Researcher: The target is bacterial D-ribose pyranase: MRKTSLLNSNISSVISKMGHTDMLAIGDCGLPIPKETERIDLALIKGVPGFIETLKAILEELQVEEVLIAKETEKVSPELFTEIKEIIKDTKITFISHEELKKELKDCKAVVRTGEQTPYANIILKSGVVF

The starting antibody Fv, numbered sequentially along each chain, is: VH: EVQLVESGAEVKKPGSSVKVSCKASGDSIRWAPISWVRQAPGQGLEWMGGIMLIYGMENYAQKFQGRVTITADESTSTAYMELSSLRSEDTAVYYCARSVDDDDDDDDYHDAMAVWGQGTTVTVSS VL: QSALTQPASVSGSLGQSVTISCTGSSSDEDLMDVVSWYQQHPGKAPNLMIYDDIRISGVSNRFSGSKSGNTASLTISGLQAEDEADYYCSSLPLILDDVFGGGTKLTVL

In silico complex, binder last:
Amino acid sequence: MRKTSLLNSNISSVISKMGHTDMLAIGDCGLPIPKETERIDLALIKGVPGFIETLKAILEELQVEEVLIAKETEKVSPELFTEIKEIIKDTKITFISHEELKKELKDCKAVVRTGEQTPYANIILKSGVVF
Amino acid sequence: EVQLVESGAEVKKPGSSVKVSCKASGDSIRWAPISWVRQAPGQGLEWMGGIMLIYGMENYAQKFQGRVTITADESTSTAYMELSSLRSEDTAVYYCARSVDDDDDDDDYHDAMAVWGQGTTVTVSS
Amino acid sequence: QSALTQPASVSGSLGQSVTISCTGSSSDEDLMDVVSWYQQHPGKAPNLMIYDDIRISGVSNRFSGSKSGNTASLTISGLQAEDEADYYCSSLPLILDDVFGGGTKLTVL
Repeated sequence: MRKTSLLNSNISSVISKMGHTDMLAIGDCGLPIPKETERIDLALIKGVPGFIETLKAILEELQVEEVLIAKETEKVSPELFTEIKEIIKDTKITFISHEELKKELKDCKAVVRTGEQTPYANIILKSGVVF
Repeated sequence: EVQLVESGAEVKKPGSSVKVSCKASGDSIRWAPISWVRQAPGQGLEWMGGIMLIYGMENYAQKFQGRVTITADESTSTAYMELSSLRSEDTAVYYCARSVDDDDDDDDYHDAMAVWGQGTTVTVSS
Repeated sequence: QSALTQPASVSGSLGQSVTISCTGSSSDEDLMDVVSWYQQHPGKAPNLMIYDDIRISGVSNRFSGSKSGNTASLTISGLQAEDEADYYCSSLPLILDDVFGGGTKLTVL
């Protein structure tokens, strides 16, 4: 029985199976998700759940050593990007193009789809070592 | 299979407006951008603008800002482009086009205009 | 004014190769990140051939795309009569912000 705020059993199952350097993505409502990649679709209605609240909930469970963020995110959505930085603090950020981010989704264990309507609100979380 | 069918040819007077429809079949118009592209006789392709319902967004090329309105009706799977204050220079073929949606089973998903309507000829003459 | 520059025309003989260039403004370093190529025969809608450096399913392997700096190139090898068409490059720097080049008429001699 988990004691954190994350109640979604599909996300928790994926996190529990992730090893060092495995990747989990969180995306906005419009992010194309490869057919072969597990889709965890949380989108209920426009804006719900939000990207930021989903990120916070996942990071309570997942140890992350690196994140991949599209370079377009700061350019188009600077307020969202600032919130992401506040949440991830000292975690290493690798910037890639949005096209490269979409290609990386094939290597993710899952992609969590949110209801977020901000374009380029996407992040790839690379699992760290749990001690 | 996604298909786009546009409304029929139109003849318009200068100063009037035209509204071209683009009905999609085979998939929802919610997920992927729908663009409008025109081509005057003997000329190249011009992107006019587009709409992406999943984000609630539309955008227009600078040249057409203020004269073009792009809308869509998800319940009828139909996009619309309205061009106002028509001039003879607006005589062209008007295409709707869309990219692959986010649920496509293609391994090479892309944002380029993969599916095109047949084109709608709009003639502006006095 | 298109931000993408193509030659107005190119020509080549049957069985030869041609290359069509598409050059973006150097002032927008992201403009050429993703370039697509379209073929258009007279009286027809454009047909997507290349997305970035990926050939679309069903397109002949005689067509290939490449990019170096702010110039993208479409190469057509083994020219055939049916390759005679107009070719357009397109850039998609941001969502709902498409740009077309001026187009290139390919004549097969």

Modeller: Every structure and outcome here reflects a computed prediction of the interface, not a laboratory measurement.

Researcher: Suppose heavy-chain Y55P in CDR-H2 and D105Y in CDR-H3 are present. Is the antibody predicted to become a poorer binder?

Modeller: Yes, a far poorer one. Heavy-chain Y55 hydrogen-bonds to target D28 and lies against D28, C29, G30, Q117 and P119, while heavy-chain D105 has no stable partner. The variant cannot be placed reliably. Losing the tyrosine's broad surface is a likely cause, though the edits aren't separated.

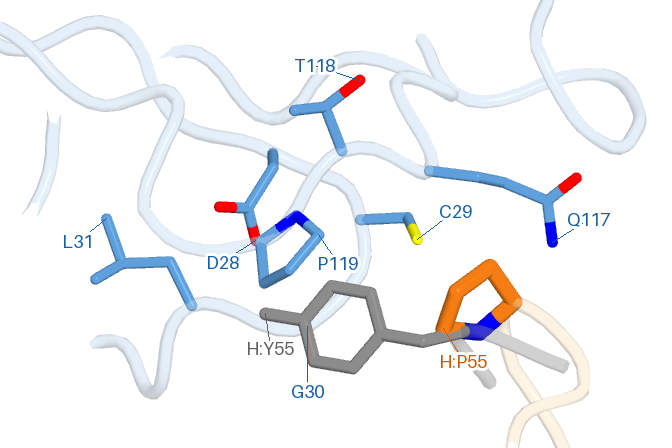
Heavy-chain Y55P is overlaid on the earlier pose near target D28, Q117 and P119, with the old side chain gray, the new one orange and target residues blue. In every panel, a dashed line is a polar contact in that particular model; some don't hold up in repeat predictions, and the text doesn't count them.

Researcher: I need predicted binding at least as good as the working design's. Does heavy-chain D102E in CDR-H3 with light-chain I95L in CDR-L3 clear that bar?

Modeller: It roughly matches it, so the starting design stays. Heavy-chain E102 just grazes target I33, where aspartate had no lasting contact. Light-chain L95 keeps isoleucine's packing and backbone hydrogen bond with target Y120, although light-chain L94 loses that ring.

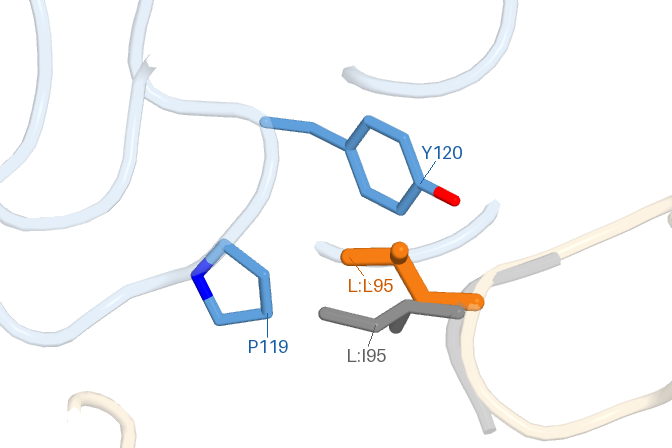
Light-chain I95L is shown beside target P119 and Y120.

Researcher: Do heavy-chain I54N in CDR-H2 and Y109M in CDR-H3 push predicted affinity up or down?

Modeller: Far down. Heavy-chain I54 rests on target C29 and G30 and makes a backbone hydrogen bond to Q117, while heavy-chain Y109 covers target P32. No dependable pose emerges for the variant. Polar asparagine may suit that packing site badly, but either edit could be responsible.

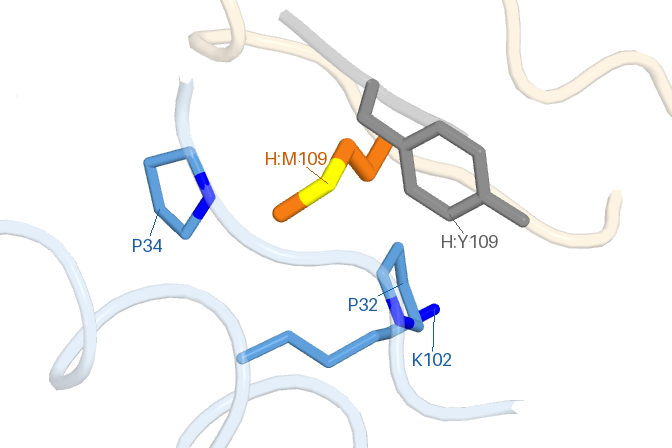
Heavy-chain Y109M is shown with target P32, P34 and K102.

Researcher: Suppose the next step brings heavy-chain G56D in CDR-H2 and D103E in CDR-H3. Do you expect a poorer binder?

Modeller: No, a better one is predicted, and both edits enter the working design. Where glycine had no regular partner, heavy-chain D56 lies against target K46, forms a salt bridge with it and hydrogen-bonds to Q117. That seems to outweigh heavy-chain M57 leaving target P119. Heavy-chain position 103 stays unengaged, so D56 is the likelier contributor.

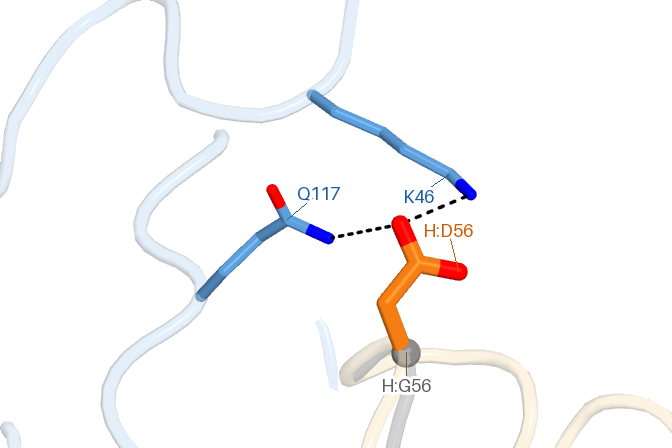
Heavy-chain G56D is shown with target K46 and Q117.

Researcher: Is heavy-chain H110Y, in CDR-H3, predicted to bind at least as well as that design?

Modeller: Yes, about equally, and it isn't kept. Neither ring holds on to the target. Light-chain I95 picks up target P119, with no evident benefit.

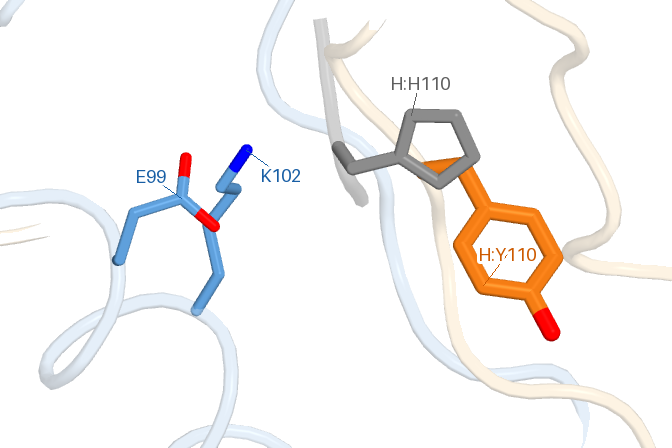
Heavy-chain H110Y is shown with target E99 and K102.

Researcher: Which way do heavy-chain Y55L in CDR-H2 and D111Y in CDR-H3 move computed affinity?

Modeller: Sharply down. Removing heavy-chain D111 might ease repulsion from target E99, but leucine lacks both the ring and the hydroxyl that heavy-chain Y55 uses around target D28. The variant's placement is too uncertain to show new contacts, so blaming leucine is only an inference.

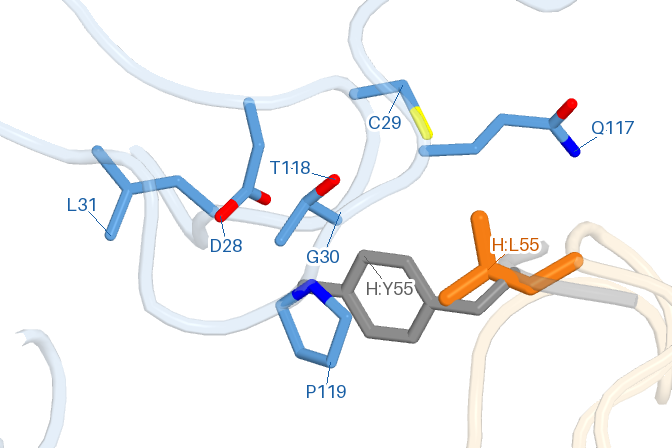
Heavy-chain Y55L is overlaid on the earlier pose near target D28, Q117 and P119.

Researcher: Suppose heavy-chain D56Q is the only edit. Is the modelled binder poorer?

Modeller: Yes, poorer. Glutamine still leans on target K46 and hydrogen-bonds to Q117, but being neutral, it gives up the salt bridge. That suggests the negative charge itself is useful beside this lysine.

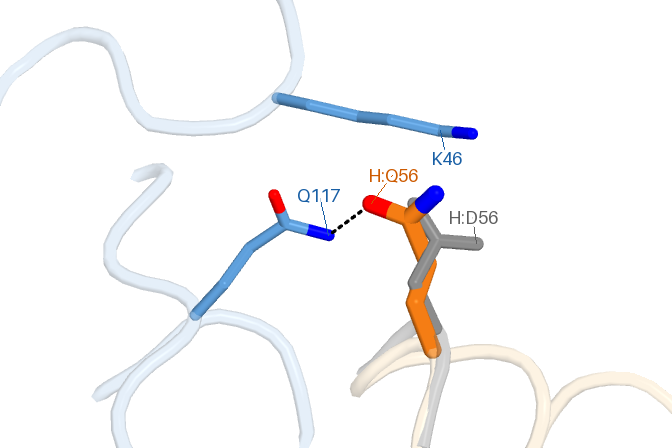
Heavy-chain D56Q is shown with target K46 and Q117.

Researcher: Does heavy-chain I54L at least equal the working design in predicted binding?

Modeller: No, it falls short. Isoleucine touches target C29 and G30. Leucine keeps C29 and makes a backbone hydrogen bond to Q117 but loses G30, and heavy-chain W31 comes away from target R113. These side chains are equal in size and both hydrophobic, so the branching probably matters.

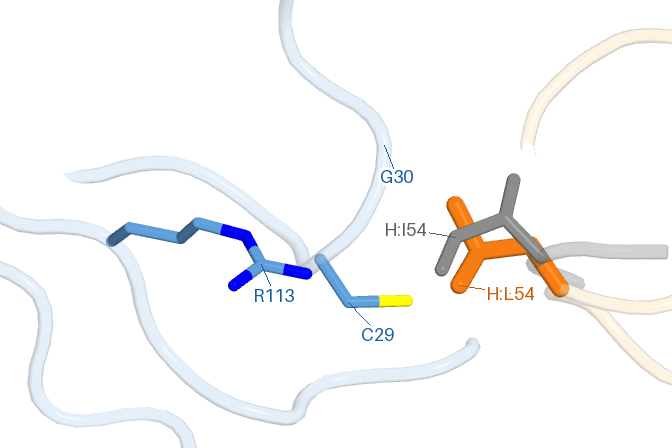
Heavy-chain I54L is shown with target C29, G30 and R113.

Researcher: Do heavy-chain Y55M and light-chain I54N, in CDR-L2, raise or lower expected affinity?

Modeller: They lower it. Methionine preserves packing against target D28, C29, G30 and Q117, but loses P119 and the D28 hydrogen bond. Light-chain position 54 goes from no settled contact to brushing target K103. Incomplete replacement of the tyrosine looks the more plausible cause.

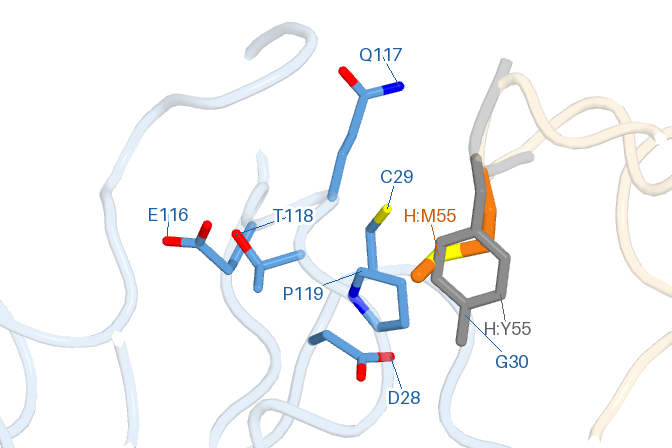
Heavy-chain Y55M is shown with target D28, C29, G30, Q117 and P119.

Researcher: Suppose we have heavy-chain M52K in CDR-H2 together with D102E. Is predicted binding poorer?

Modeller: No, better, and both are carried forward. Neither position had a firm contact. Now heavy-chain K52 skims target G30, and heavy-chain E102 forms a salt bridge with target R39. Glutamate's extra reach may help, but D102E earlier gave neither this bridge nor a gain, so any benefit may depend on the surrounding edits.

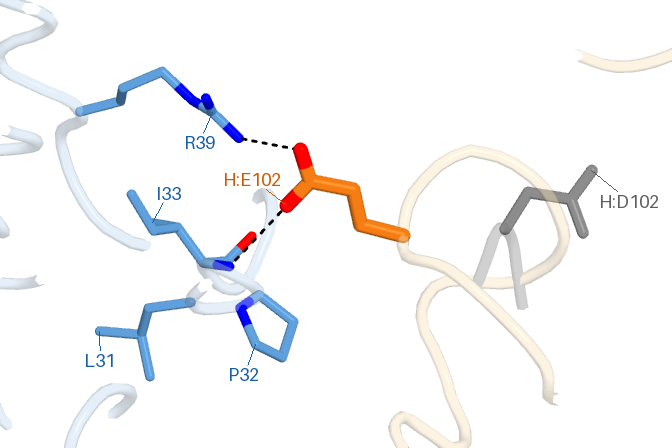
Heavy-chain D102E is shown near target P32, I33 and R39, with the old binder overlaid on the new pose.

Researcher: Does heavy-chain D56T with light-chain P93K, in CDR-L3, meet that new bar?

Modeller: No, it is predicted to fall far short. Threonine hydrogen-bonds to target K46, but aspartate's salt bridge, packing and bond to Q117 disappear. Light-chain K93 finds no partner where proline grazed target E72, and light-chain I95 gains target P119. Both the lost charge and the loss of proline's rigidity could contribute.

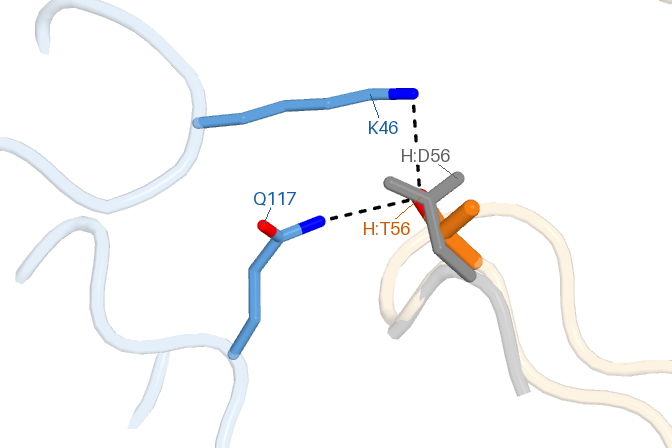
Heavy-chain D56T is shown with target K46 and Q117.

Researcher: Do heavy-chain Y55F and E102R send modelled affinity up or down?

Modeller: Down. Phenylalanine retains the ring's packing but has no hydroxyl to bond with target D28. Arginine reverses the charge at heavy-chain position 102 and loses target R39, although heavy-chain E103 takes over that salt bridge. This compensation points toward the hydroxyl mattering, without proving it.

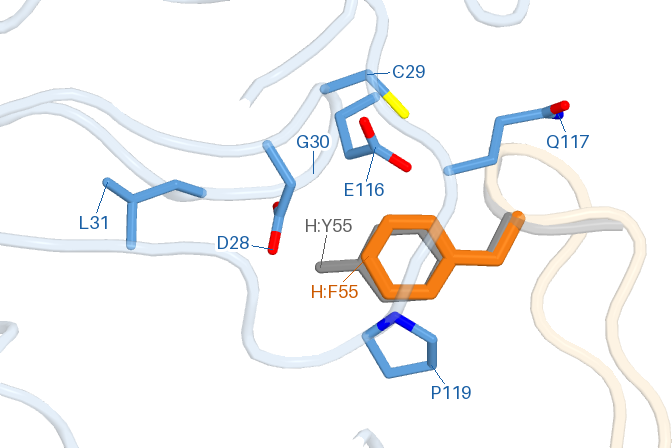
Heavy-chain Y55F is shown with target D28, C29, G30, Q117 and P119.

Researcher: Suppose CDR-H3 carries heavy-chain Y109K and D111N. Does the prediction show a poorer binder?

Modeller: Yes, a poorer one. Heavy-chain Y109 lies over target P32 and I33 and makes a backbone hydrogen bond to K102, and lysine keeps none of this. Heavy-chain N111 replaces a like-charge approach to target E99 with a hydrogen bond, but light-chain V34 slips off that glutamate. The losses apparently outweigh the relief.

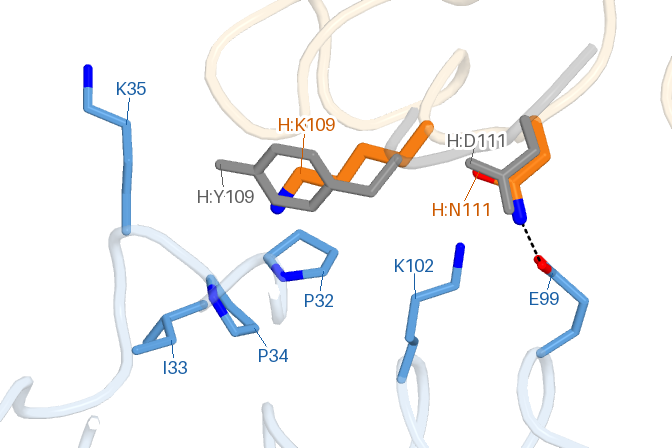
Heavy-chain Y109K and D111N are shown with target P32, I33, E99 and K102.

Researcher: Are heavy-chain I54L and light-chain I95L together expected to match the working design?

Modeller: No, they fall short. Heavy-chain L54 keeps the current contacts with target C29 and Q117, but this time light-chain L95 loses both the packing and the backbone bond with target Y120. Heavy-chain W31 also leaves target R113, and light-chain L94 leaves target V76. Heavy-chain H110 replaces Y109 against target P32, and heavy-chain L53 and Y55 gain hydrogen bonds to target K46 and G30, respectively, seemingly without making up the difference.

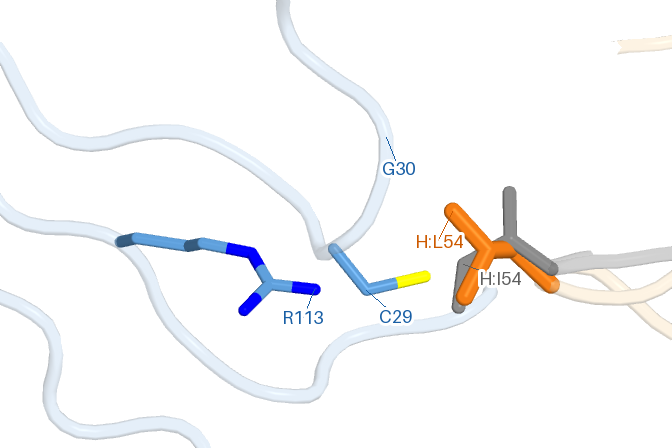
Heavy-chain I54L is shown beside target C29, G30 and R113.

Researcher: Where do heavy-chain D56E and light-chain D33Y, in CDR-L1, take predicted affinity?

Modeller: A long way down. Glutamate keeps the packing and salt bridge with target K46 but loses the Q117 hydrogen bond. Light-chain Y33 trades a salt bridge with target K71 for packing against S97, and heavy-chain H110 again replaces Y109 at target P32. Either lost polar interaction could be costly, and this step can't distinguish them.

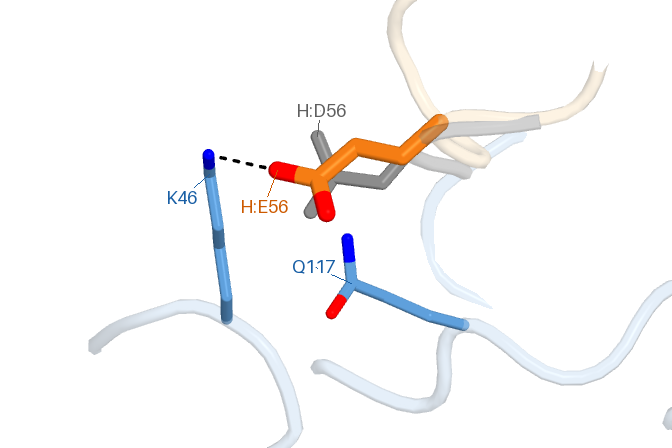
Heavy-chain D56E is shown with target K46 and Q117.

Researcher: Suppose heavy-chain R30Y is present in CDR-H1. Is the binder predicted to be poorer?

Modeller: No, better, and the edit is kept. Arginine had no lasting contact, whereas tyrosine settles against target K46. Heavy-chain W31 also shifts from target R113 to P32. An aromatic ring can lie along lysine's hydrocarbon stem, and removing a positive charge near that lysine may help too.

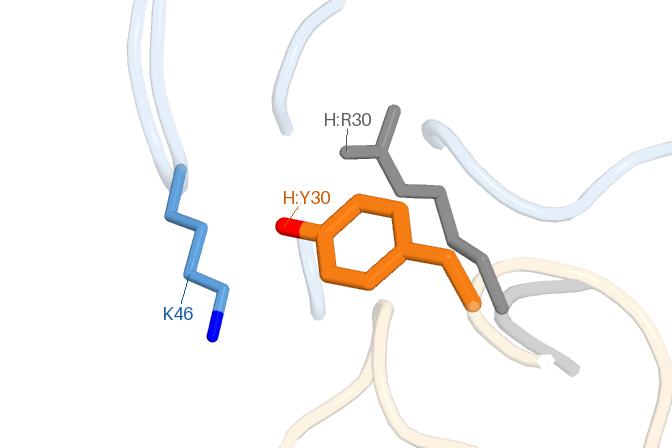
Heavy-chain R30Y is shown beside target K46.

Researcher: Which design comes out best overall?

Modeller: The one with heavy-chain R30Y, M52K, G56D, D102E and D103E, which is predicted to bind far better than the start and has a confidently modelled interface: VH: EVQLVESGAEVKKPGSSVKVSCKASGDSIYWAPISWVRQAPGQGLEWMGGIKLIYDMENYAQKFQGRVTITADESTSTAYMELSSLRSEDTAVYYCARSVDEEDDDDDYHDAMAVWGQGTTVTVSS VL: QSALTQPASVSGSLGQSVTISCTGSSSDEDLMDVVSWYQQHPGKAPNLMIYDDIRISGVSNRFSGSKSGNTASLTISGLQAEDEADYYCSSLPLILDDVFGGGTKLTVL

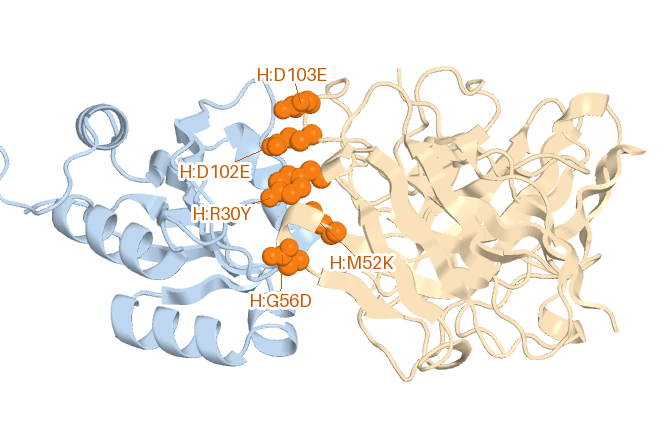
The whole final complex is shown with the target pale blue, the binder pale orange and side chains that differ from the start as orange spheres.

Researcher: So what does this target want from a binder?

Modeller: The predictions favor a closely fitted CDR-H2. That means isoleucine at heavy-chain 54 against target C29, tyrosine at heavy-chain 55 offering its ring and hydroxyl around target D28, and aspartate at heavy-chain 56 linking target K46 and Q117. Nearby, they favor aromatic heavy-chain Y30 on target K46, with heavy-chain W31 over target G30 and P32.

Elsewhere, acidic side chains meet the target's positive charges. Heavy-chain E102 pairs with target R39, heavy-chain D111 with target K102, and light-chain D30 and D33 with the target's K71 and K75 patch. Hydrophobic light-chain L94 covers target E72 and V76, and light-chain I95 holds target P119 and Y120.

The clearest things to avoid, from single edits, are leucine at heavy-chain 54 and losing the charge at heavy-chain 56. Paired edits also argue against replacing heavy-chain Y55 and, less firmly, heavy-chain Y109 and D111 or light-chain D33 and P93. Y109 has no steady contact in the final complex, so its role remains uncertain.